Interviewer: The target is UspA stress protein from Alphaproteobacteria, with this sequence: MYHRILVALSLEHGISERALETARALAAEGASIRAVHVIEPPNPAVRAYLDADLVAKARADAEARLRARVADAPGVEPVLLSGHSSRALTEYATDMGIDLIIVGSHRPGLSDYFLGTTAARVVRHAPCTVMVLR

The starting minibinder is: GIDLDNPEDVRFFRDAEGYLYVALRFRDSKGRIVAMAYWLKPGQRKVPYEPGKTLEVEPLEDNRYLVILRDEKGEVIFERVYPEEEEQ

A model of the two together, with the target as the first chain:
Amino acid sequence: MYHRILVALSLEHGISERALETARALAAEGASIRAVHVIEPPNPAVRAYLDADLVAKARADAEARLRARVADAPGVEPVLLSGHSSRALTEYATDMGIDLIIVGSHRPGLSDYFLGTTAARVVRHAPCTVMVLR
Amino acid sequence: GIDLDNPEDVRFFRDAEGYLYVALRFRDSKGRIVAMAYWLKPGQRKVPYEPGKTLEVEPLEDNRYLVILRDEKGEVIFERVYPEEEEQ
Repeated sequence: MYHRILVALSLEHGISERALETARALAAEGASIRAVHVIEPPNPAVRAYLDADLVAKARADAEARLRARVADAPGVEPVLLSGHSSRALTEYATDMGIDLIIVGSHRPGLSDYFLGTTAARVVRHAPCTVMVLR
Repeated sequence: GIDLDNPEDVRFFRDAEGYLYVALRFRDSKGRIVAMAYWLKPGQRKVPYEPGKTLEVEPLEDNRYLVILRDEKGEVIFERVYPEEEEQ
């Protein structure tokens, strides 16, 4: 059983409910569960053509979608991070004393590569146990 | 829940630098596969598992591995050689 759980969410789907179910199944009594999404910043060339209001709206929309995704999950804290996704997740996990990270695999059909590239980077650099969902 | 003391299967991949990826595979309450994944440096045999528990991976001949889970007192709670022999 784990006491400080980070659930890495893509706001694309489908796996979010499963990831939160897995977190609850592994949570010790009184454990914290954080649902974390990482927004990558636009590259500088694209940023030159973007309105600041559109960037702020995109961030607000991502935050609203994250909060909606966990609205039916009592006690789960939504957390929005900026940065490169595997680095942001593993640095946050270190800073917050996370003892379990739950991530999805983007390539579930690649059985010869038992980890997807994002999951492999998280496993390699995580300060704690990583559970991978397919 | 998930019975973390009783993995259904364990898979391995050794990279060119000698690091060993280890995936303990379980089924969730709906029968779907989940995996706990570890990255072991060359020569590393032990990693923390659940808080207070330890995962040990001991290389054997013929690309097999002995997998041991130990509890907080060091007692063996799971022990098996992988990969398992294929059925016919």

Designer: Every structure here is modeled, so each effect on binding is a prediction, not a measurement.

Interviewer: The first candidate is I33A, in the binder's third strand. What does Ile33 do?

Designer: Its backbone hydrogen-bonds to target Arg18. The mutation is predicted to be neutral. Alanine keeps the bond, which probably needs no particular side chain.

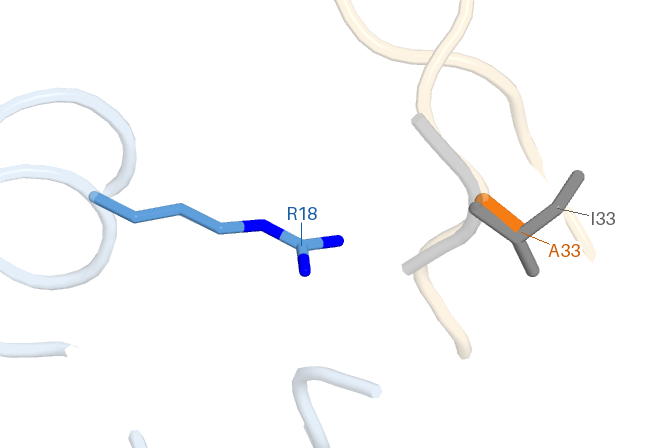
I33A beside target Arg18, with the old side chain gray, the new one orange and the target blue. Dashes in these pictures mark polar contacts in a single prediction; a bond that most other predictions lack is treated as absent in the text.

Interviewer: And F12M, in the first strand?

Designer: Phe12 has no consistent target contact, and no change in affinity is expected. Methionine doesn't engage the target either.

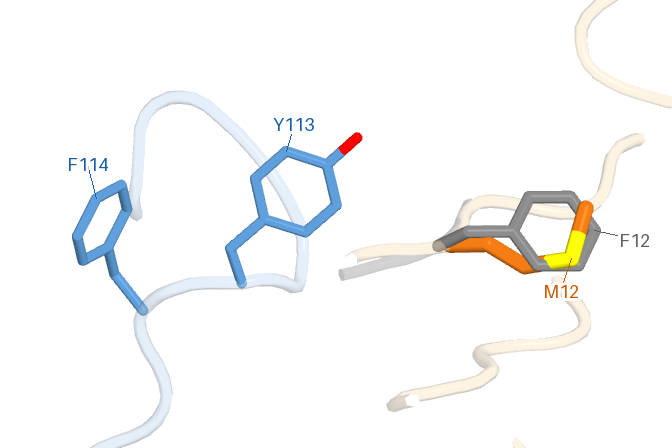
F12M with target Tyr113 and Phe114.

Interviewer: Binder Leu4, in a loop, rests against target Leu26. What about L4T?

Designer: It performs about the same in silico. Threonine only grazes Leu26, so a looser contact seems tolerable.

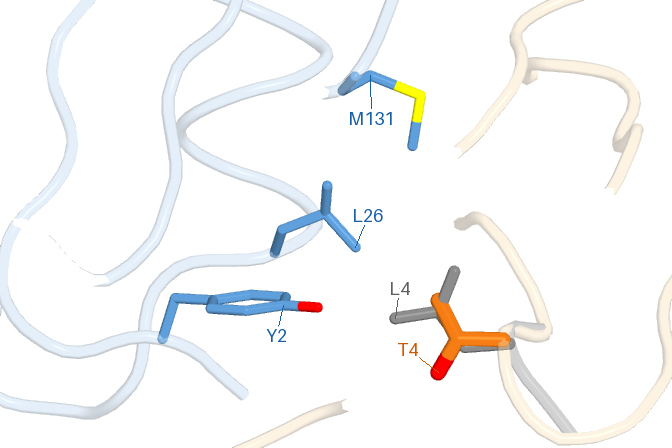
L4T with target Tyr2, Leu26 and Met131.

Interviewer: What if L4M replaces that same leucine?

Designer: That is predicted to destabilize the complex greatly, and the binder has no reliable placement. Methionine's length and flexibility may suit the spot poorly, but the contacts don't explain it.

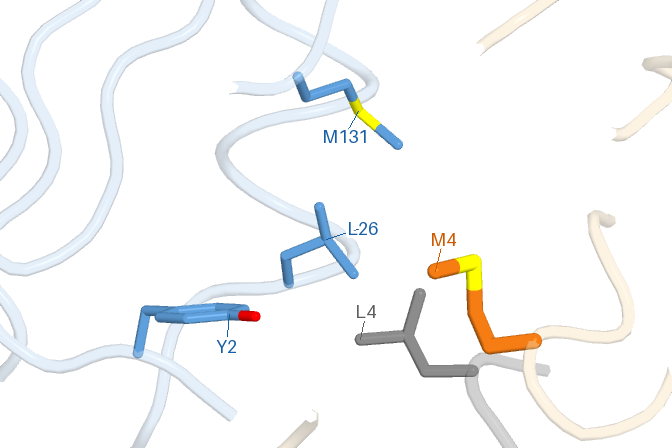
L4M with target Tyr2, Leu26 and Met131.

Interviewer: How about R11A, in the first strand?

Designer: Arg11 makes no lasting contact with the target. The mutation is predicted to be neutral, and alanine stays out of the interface too.

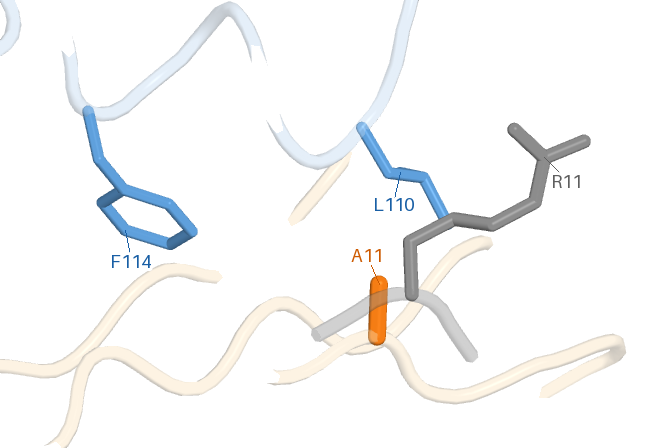
R11A with target Leu110 and Phe114.

Interviewer: What does M36W do in the third strand?

Designer: Met36 lies against target Tyr2, Thr129 and Met131. This candidate is predicted to bind far worse, with no dependable docked position. A bulky, rigid indole probably can't fit where methionine bends into place.

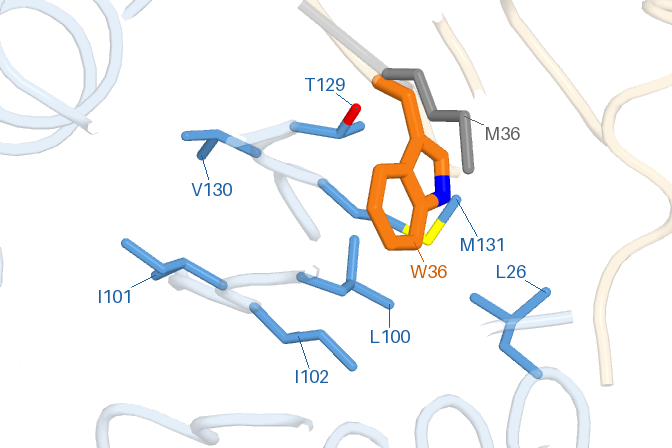
M36W overlaid on the parent's pose, with target Leu26, Thr129, Met131 and nearby residues.

Interviewer: L4D+R11A changes the leucine touching target Leu26 and the uninvolved arginine. What happens?

Designer: It is expected to reduce affinity sharply, and the binding mode becomes uncertain. R11A alone is neutral in the models, so suspicion falls on aspartate, which puts a charge beside a hydrophobic residue.

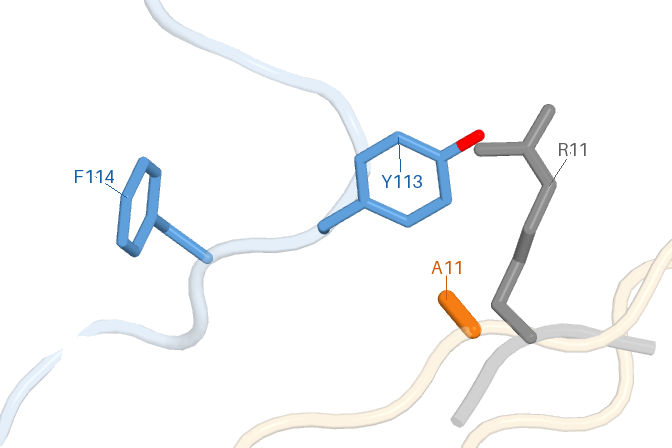
R11A from L4D+R11A, with target Tyr113 and Phe114.

Interviewer: Binder Tyr38, in the third strand, leans on target Thr129. And Y38Q?

Designer: Predicted binding stays about level. Glutamine brushes target Val123, Cys128 and Thr129, while binder Lys30 loses its salt bridge to target Glu21 and binder Met36 leaves target Tyr2. The ring appears dispensable.

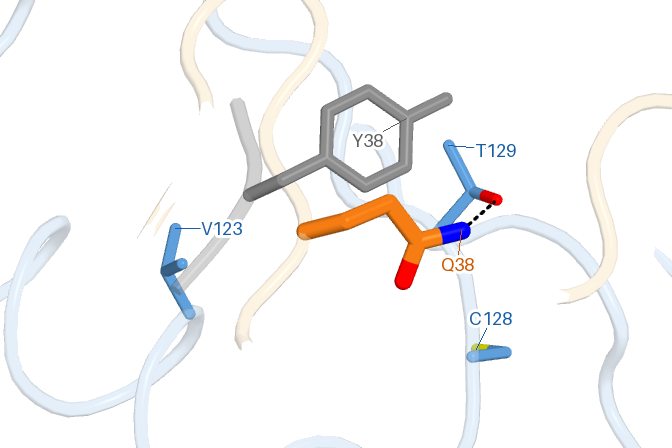
Y38Q with target Val123, Cys128 and Thr129.

Interviewer: What about E50L, in the fourth strand?

Designer: Glu50 hydrogen-bonds to the backbone of target Met1 and touches target Tyr2. The mutation is predicted to be strongly deleterious, leaving no trustworthy arrangement. Leucine's side chain can't make that hydrogen bond, which may anchor this end of the interface.

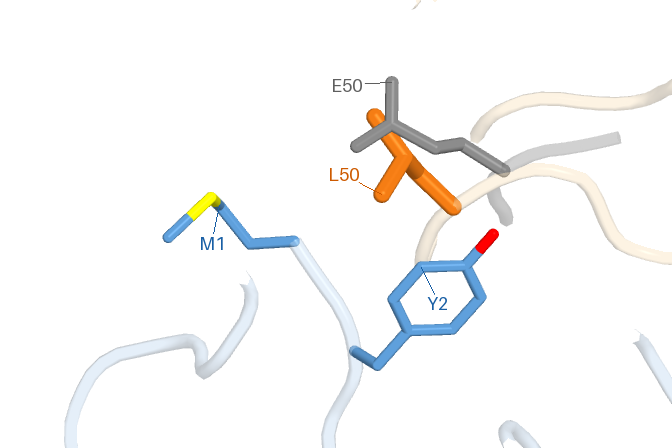
E50L with target Met1 and Tyr2.

Interviewer: How does Y21N+V22G fare in the second strand?

Designer: Tyr21 just reaches target Arg124, and Val22 has no regular target contact. The pair underperforms badly in silico, with no clear docking. Losing the ring could matter, and glycine could loosen the strand, but the effects can't be separated.

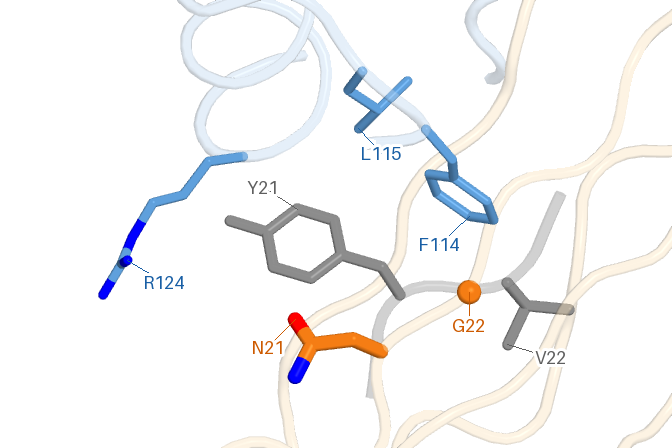
Y21N+V22G overlaid on the parent's pose, with target Phe114, Leu115 and Arg124.

Interviewer: Binder Arg32 lies against target Arg18, a like charge, and forms a salt bridge with target Glu21. What does R32V do?

Designer: It is predicted to destabilize the complex severely, and no convincing placement emerges. The salt bridge and long side chain probably outweigh any repulsion.

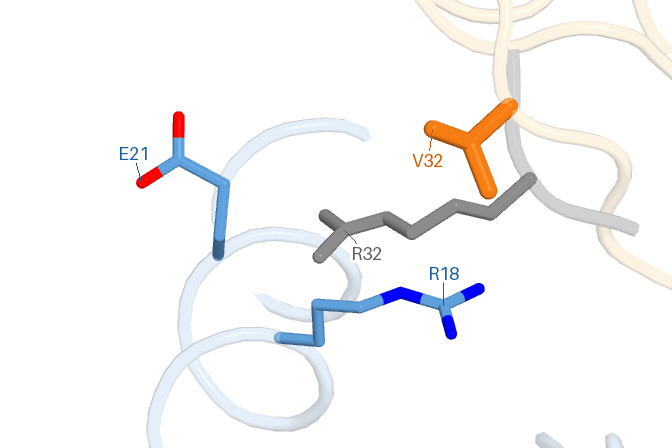
R32V with target Arg18 and Glu21.

Interviewer: And L4K+A35P?

Designer: Leu4 contacts target Leu26, and Ala35, in the third strand, pairs backbone to backbone with target Val132. The candidate is predicted to bind much worse, with its position unresolved. Proline lacks the amide hydrogen used in strand pairing, and lysine brings charge to a hydrophobic spot. Either could be responsible.

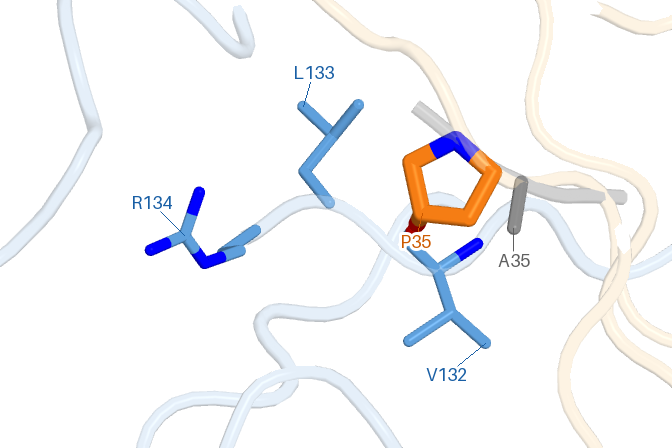
A35P from L4K+A35P, with target Val132, Leu133 and Arg134.

Interviewer: Binder Asp28, in the second strand, lightly touches target Arg18. What about D28S?

Designer: A large reduction in affinity is expected, and the docking is unreliable. So faint a contact hardly explains that, though the negative charge may offset the neighboring arginines.

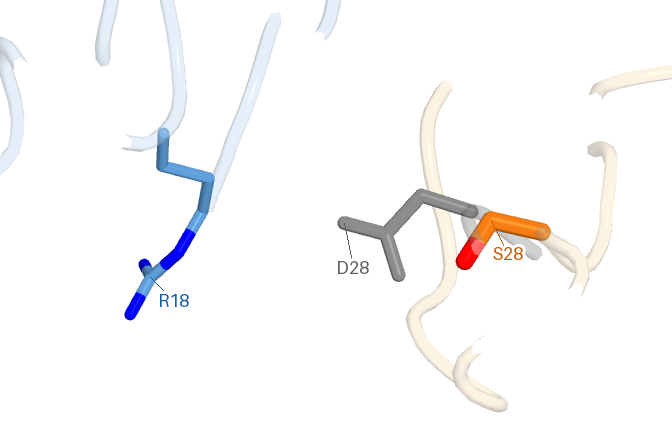
D28S with target Arg18.

Interviewer: What does A35Y do at the alanine paired with target Val132?

Designer: It is predicted to stabilize the complex greatly and becomes the parent sequence. Tyrosine keeps the pairing and lies against target Arg134, while binder Ile33 gains a backbone bond to that arginine. Binder Arg25 no longer sits near Arg134's like charge. The added surface and longer pairing probably outweigh the lost contacts of binder Ile2 with target Leu26 and binder Lys30 with target Glu21.

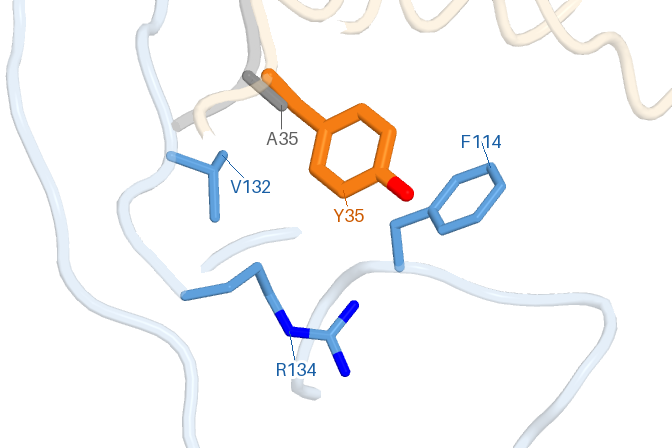
A35Y with target Phe114, Val132 and Arg134.

Interviewer: In this parent, the backbone of binder Tyr49, in the fourth strand, hydrogen-bonds to target Thr129. And Y49R?

Designer: It outperforms the parent sequence in silico and replaces it. Arginine itself makes no persistent target contact. Binder Tyr21 gains contact with target Ala120 and a hydrogen bond to target Arg124, while binder Tyr38 loses a bond to Thr129 and binder Pro51 leaves target Tyr2 and His3. The benefit may be indirect, through a shift in how the binder sits.

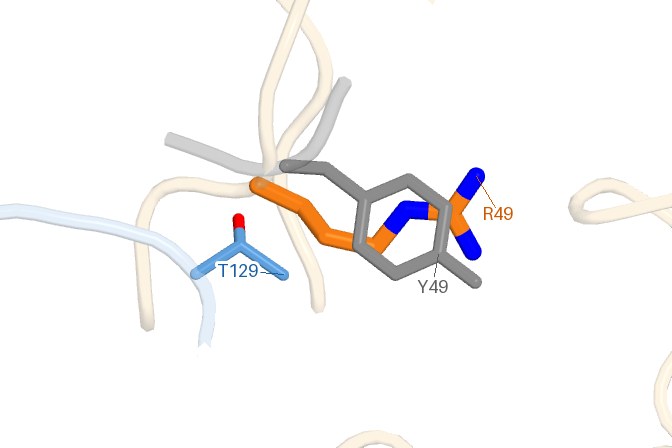
Y49R with target Thr129.

Interviewer: What happens with Y21V?

Designer: Tyr21 now nestles against target Leu115, Ala120, Val123 and Arg124, and hydrogen-bonds to Arg124. The mutation is predicted to be highly deleterious. Valine merely skims target Phe114 and Leu115, although binder Met36 regains target Tyr2. Valine probably lacks the reach and hydroxyl needed along that helix.

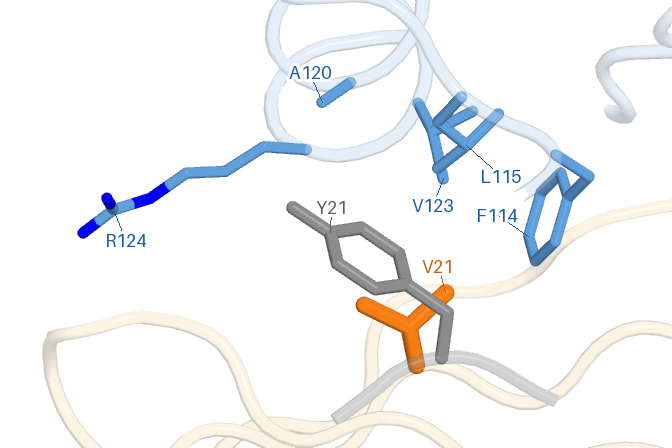
Y21V with target Phe114, Leu115, Ala120, Val123 and Arg124.

Interviewer: Binder Ile2 touches target Leu26 in this parent, and binder Phe13 touches target Phe114. What about I2A+F13Y?

Designer: Together they are expected to reduce affinity greatly. Ala2 loses hold of the target, while Tyr13 stays on Phe114. Binder Trp39 gains hydrogen bonds to the backbone of target Val123 and Arg124, but binder Tyr21 loses target Leu115 and its bond to Arg124. Those losses may dominate, though neither mutation can be singled out.

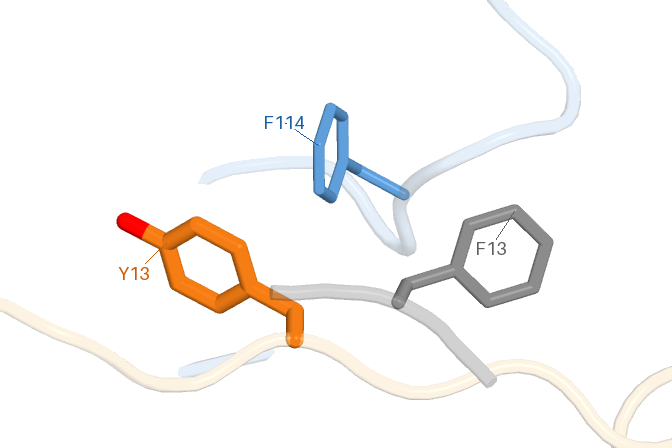
F13Y from I2A+F13Y, with target Phe114.

Interviewer: How does Y19K+Y35L compare?

Designer: Tyr19, in the second strand, rests on target Arg124. Tyr35 contacts target Phe114 and Arg134 and pairs with Val132. The candidate is predicted to bind better and becomes the parent sequence. Lys19 still meets Arg124, and Leu35 keeps the pairing and Arg134 but trades Phe114 for Tyr113.

Binder Asp9 and Arg11 also engage target Tyr113, and binder Leu4 reaches target Met131. Binder Phe13 leaves Phe114, and binder Tyr21 leaves target Leu115 and Ala120. A better fit around Tyr113 is a plausible reason, but neither mutation alone can take the credit.

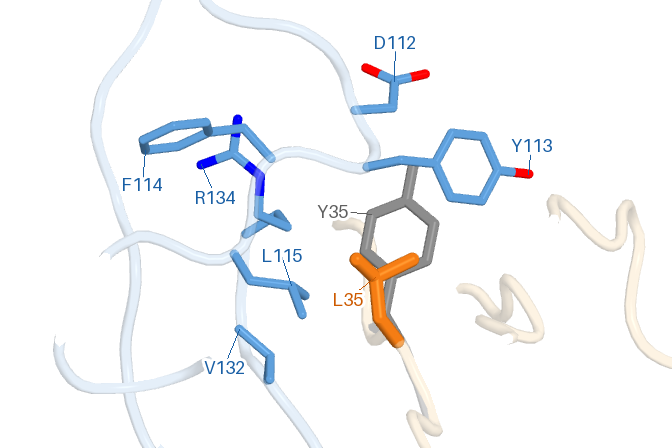
Y35L from Y19K+Y35L, with target Tyr113, Phe114, Val132, Arg134 and nearby residues.

Interviewer: Binder Glu50 still bonds to the backbone of target Met1 and touches Tyr2. What does E50D do?

Designer: It underperforms in silico. Aspartate keeps Tyr2 but loses the hydrogen bond, probably because it is too short. Binder Ala37 gains target Leu115, while binder Leu4 leaves Tyr2 and binder Pro48 loses a backbone bond to target Thr129.

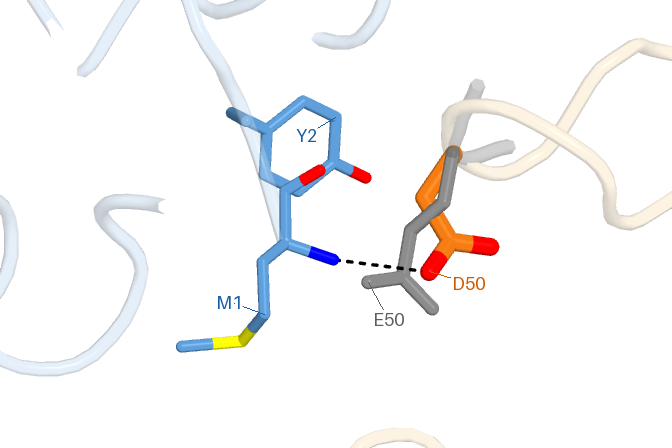
E50D with target Met1 and Tyr2.

Interviewer: Which design comes out best overall?

Designer: The one carrying Y19K+A35L+Y49R relative to the start. It is predicted to bind far better than the starting design, with a confidently modeled interface: GIDLDNPEDVRFFRDAEGKLYVALRFRDSKGRIVLMAYWLKPGQRKVPREPGKTLEVEPLEDNRYLVILRDEKGEVIFERVYPEEEEQ

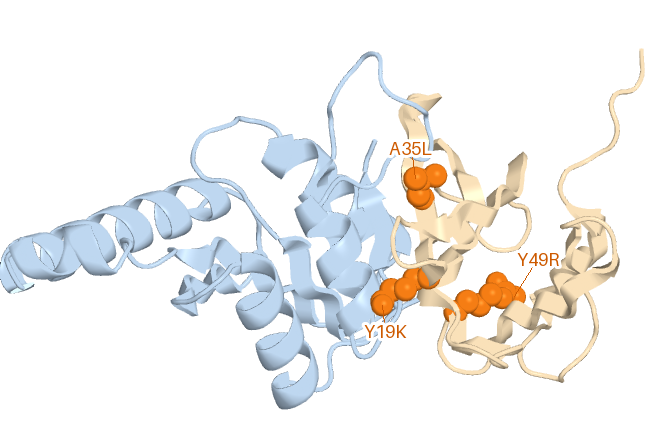
The final complex, with the target pale blue, the binder pale orange and side chains differing from the start as orange spheres.

Interviewer: What does this target want from a binder?

Designer: The predictions favor a strand paired with target Val130, Val132 and Arg134 through binder positions 37, 35 and 33. At binder position 35 they favor a substantial hydrophobic or aromatic side chain with its backbone amide free, and at 36 methionine over tryptophan. Around that strand, they favor binder Tyr21 against target Val123 and Arg124, binder Asp28 and Arg32 facing target Arg18 and Glu21, and binder Glu50 reaching target Met1. The best design also surrounds target Tyr113, has lysine at 19 and carries Arg49, whose backbone there bonds to target Tyr2 and Thr129.

Binder positions 11, 12, 33 and 38 tolerate the mutations tried in the starting design. Near target Leu26, the predictions favor leucine or threonine at binder position 4 over methionine or, less certainly, a charge. They also argue against shortening binder residues 21, 32 or 50, removing the charge at 28 and, probably, putting proline in the pairing strand.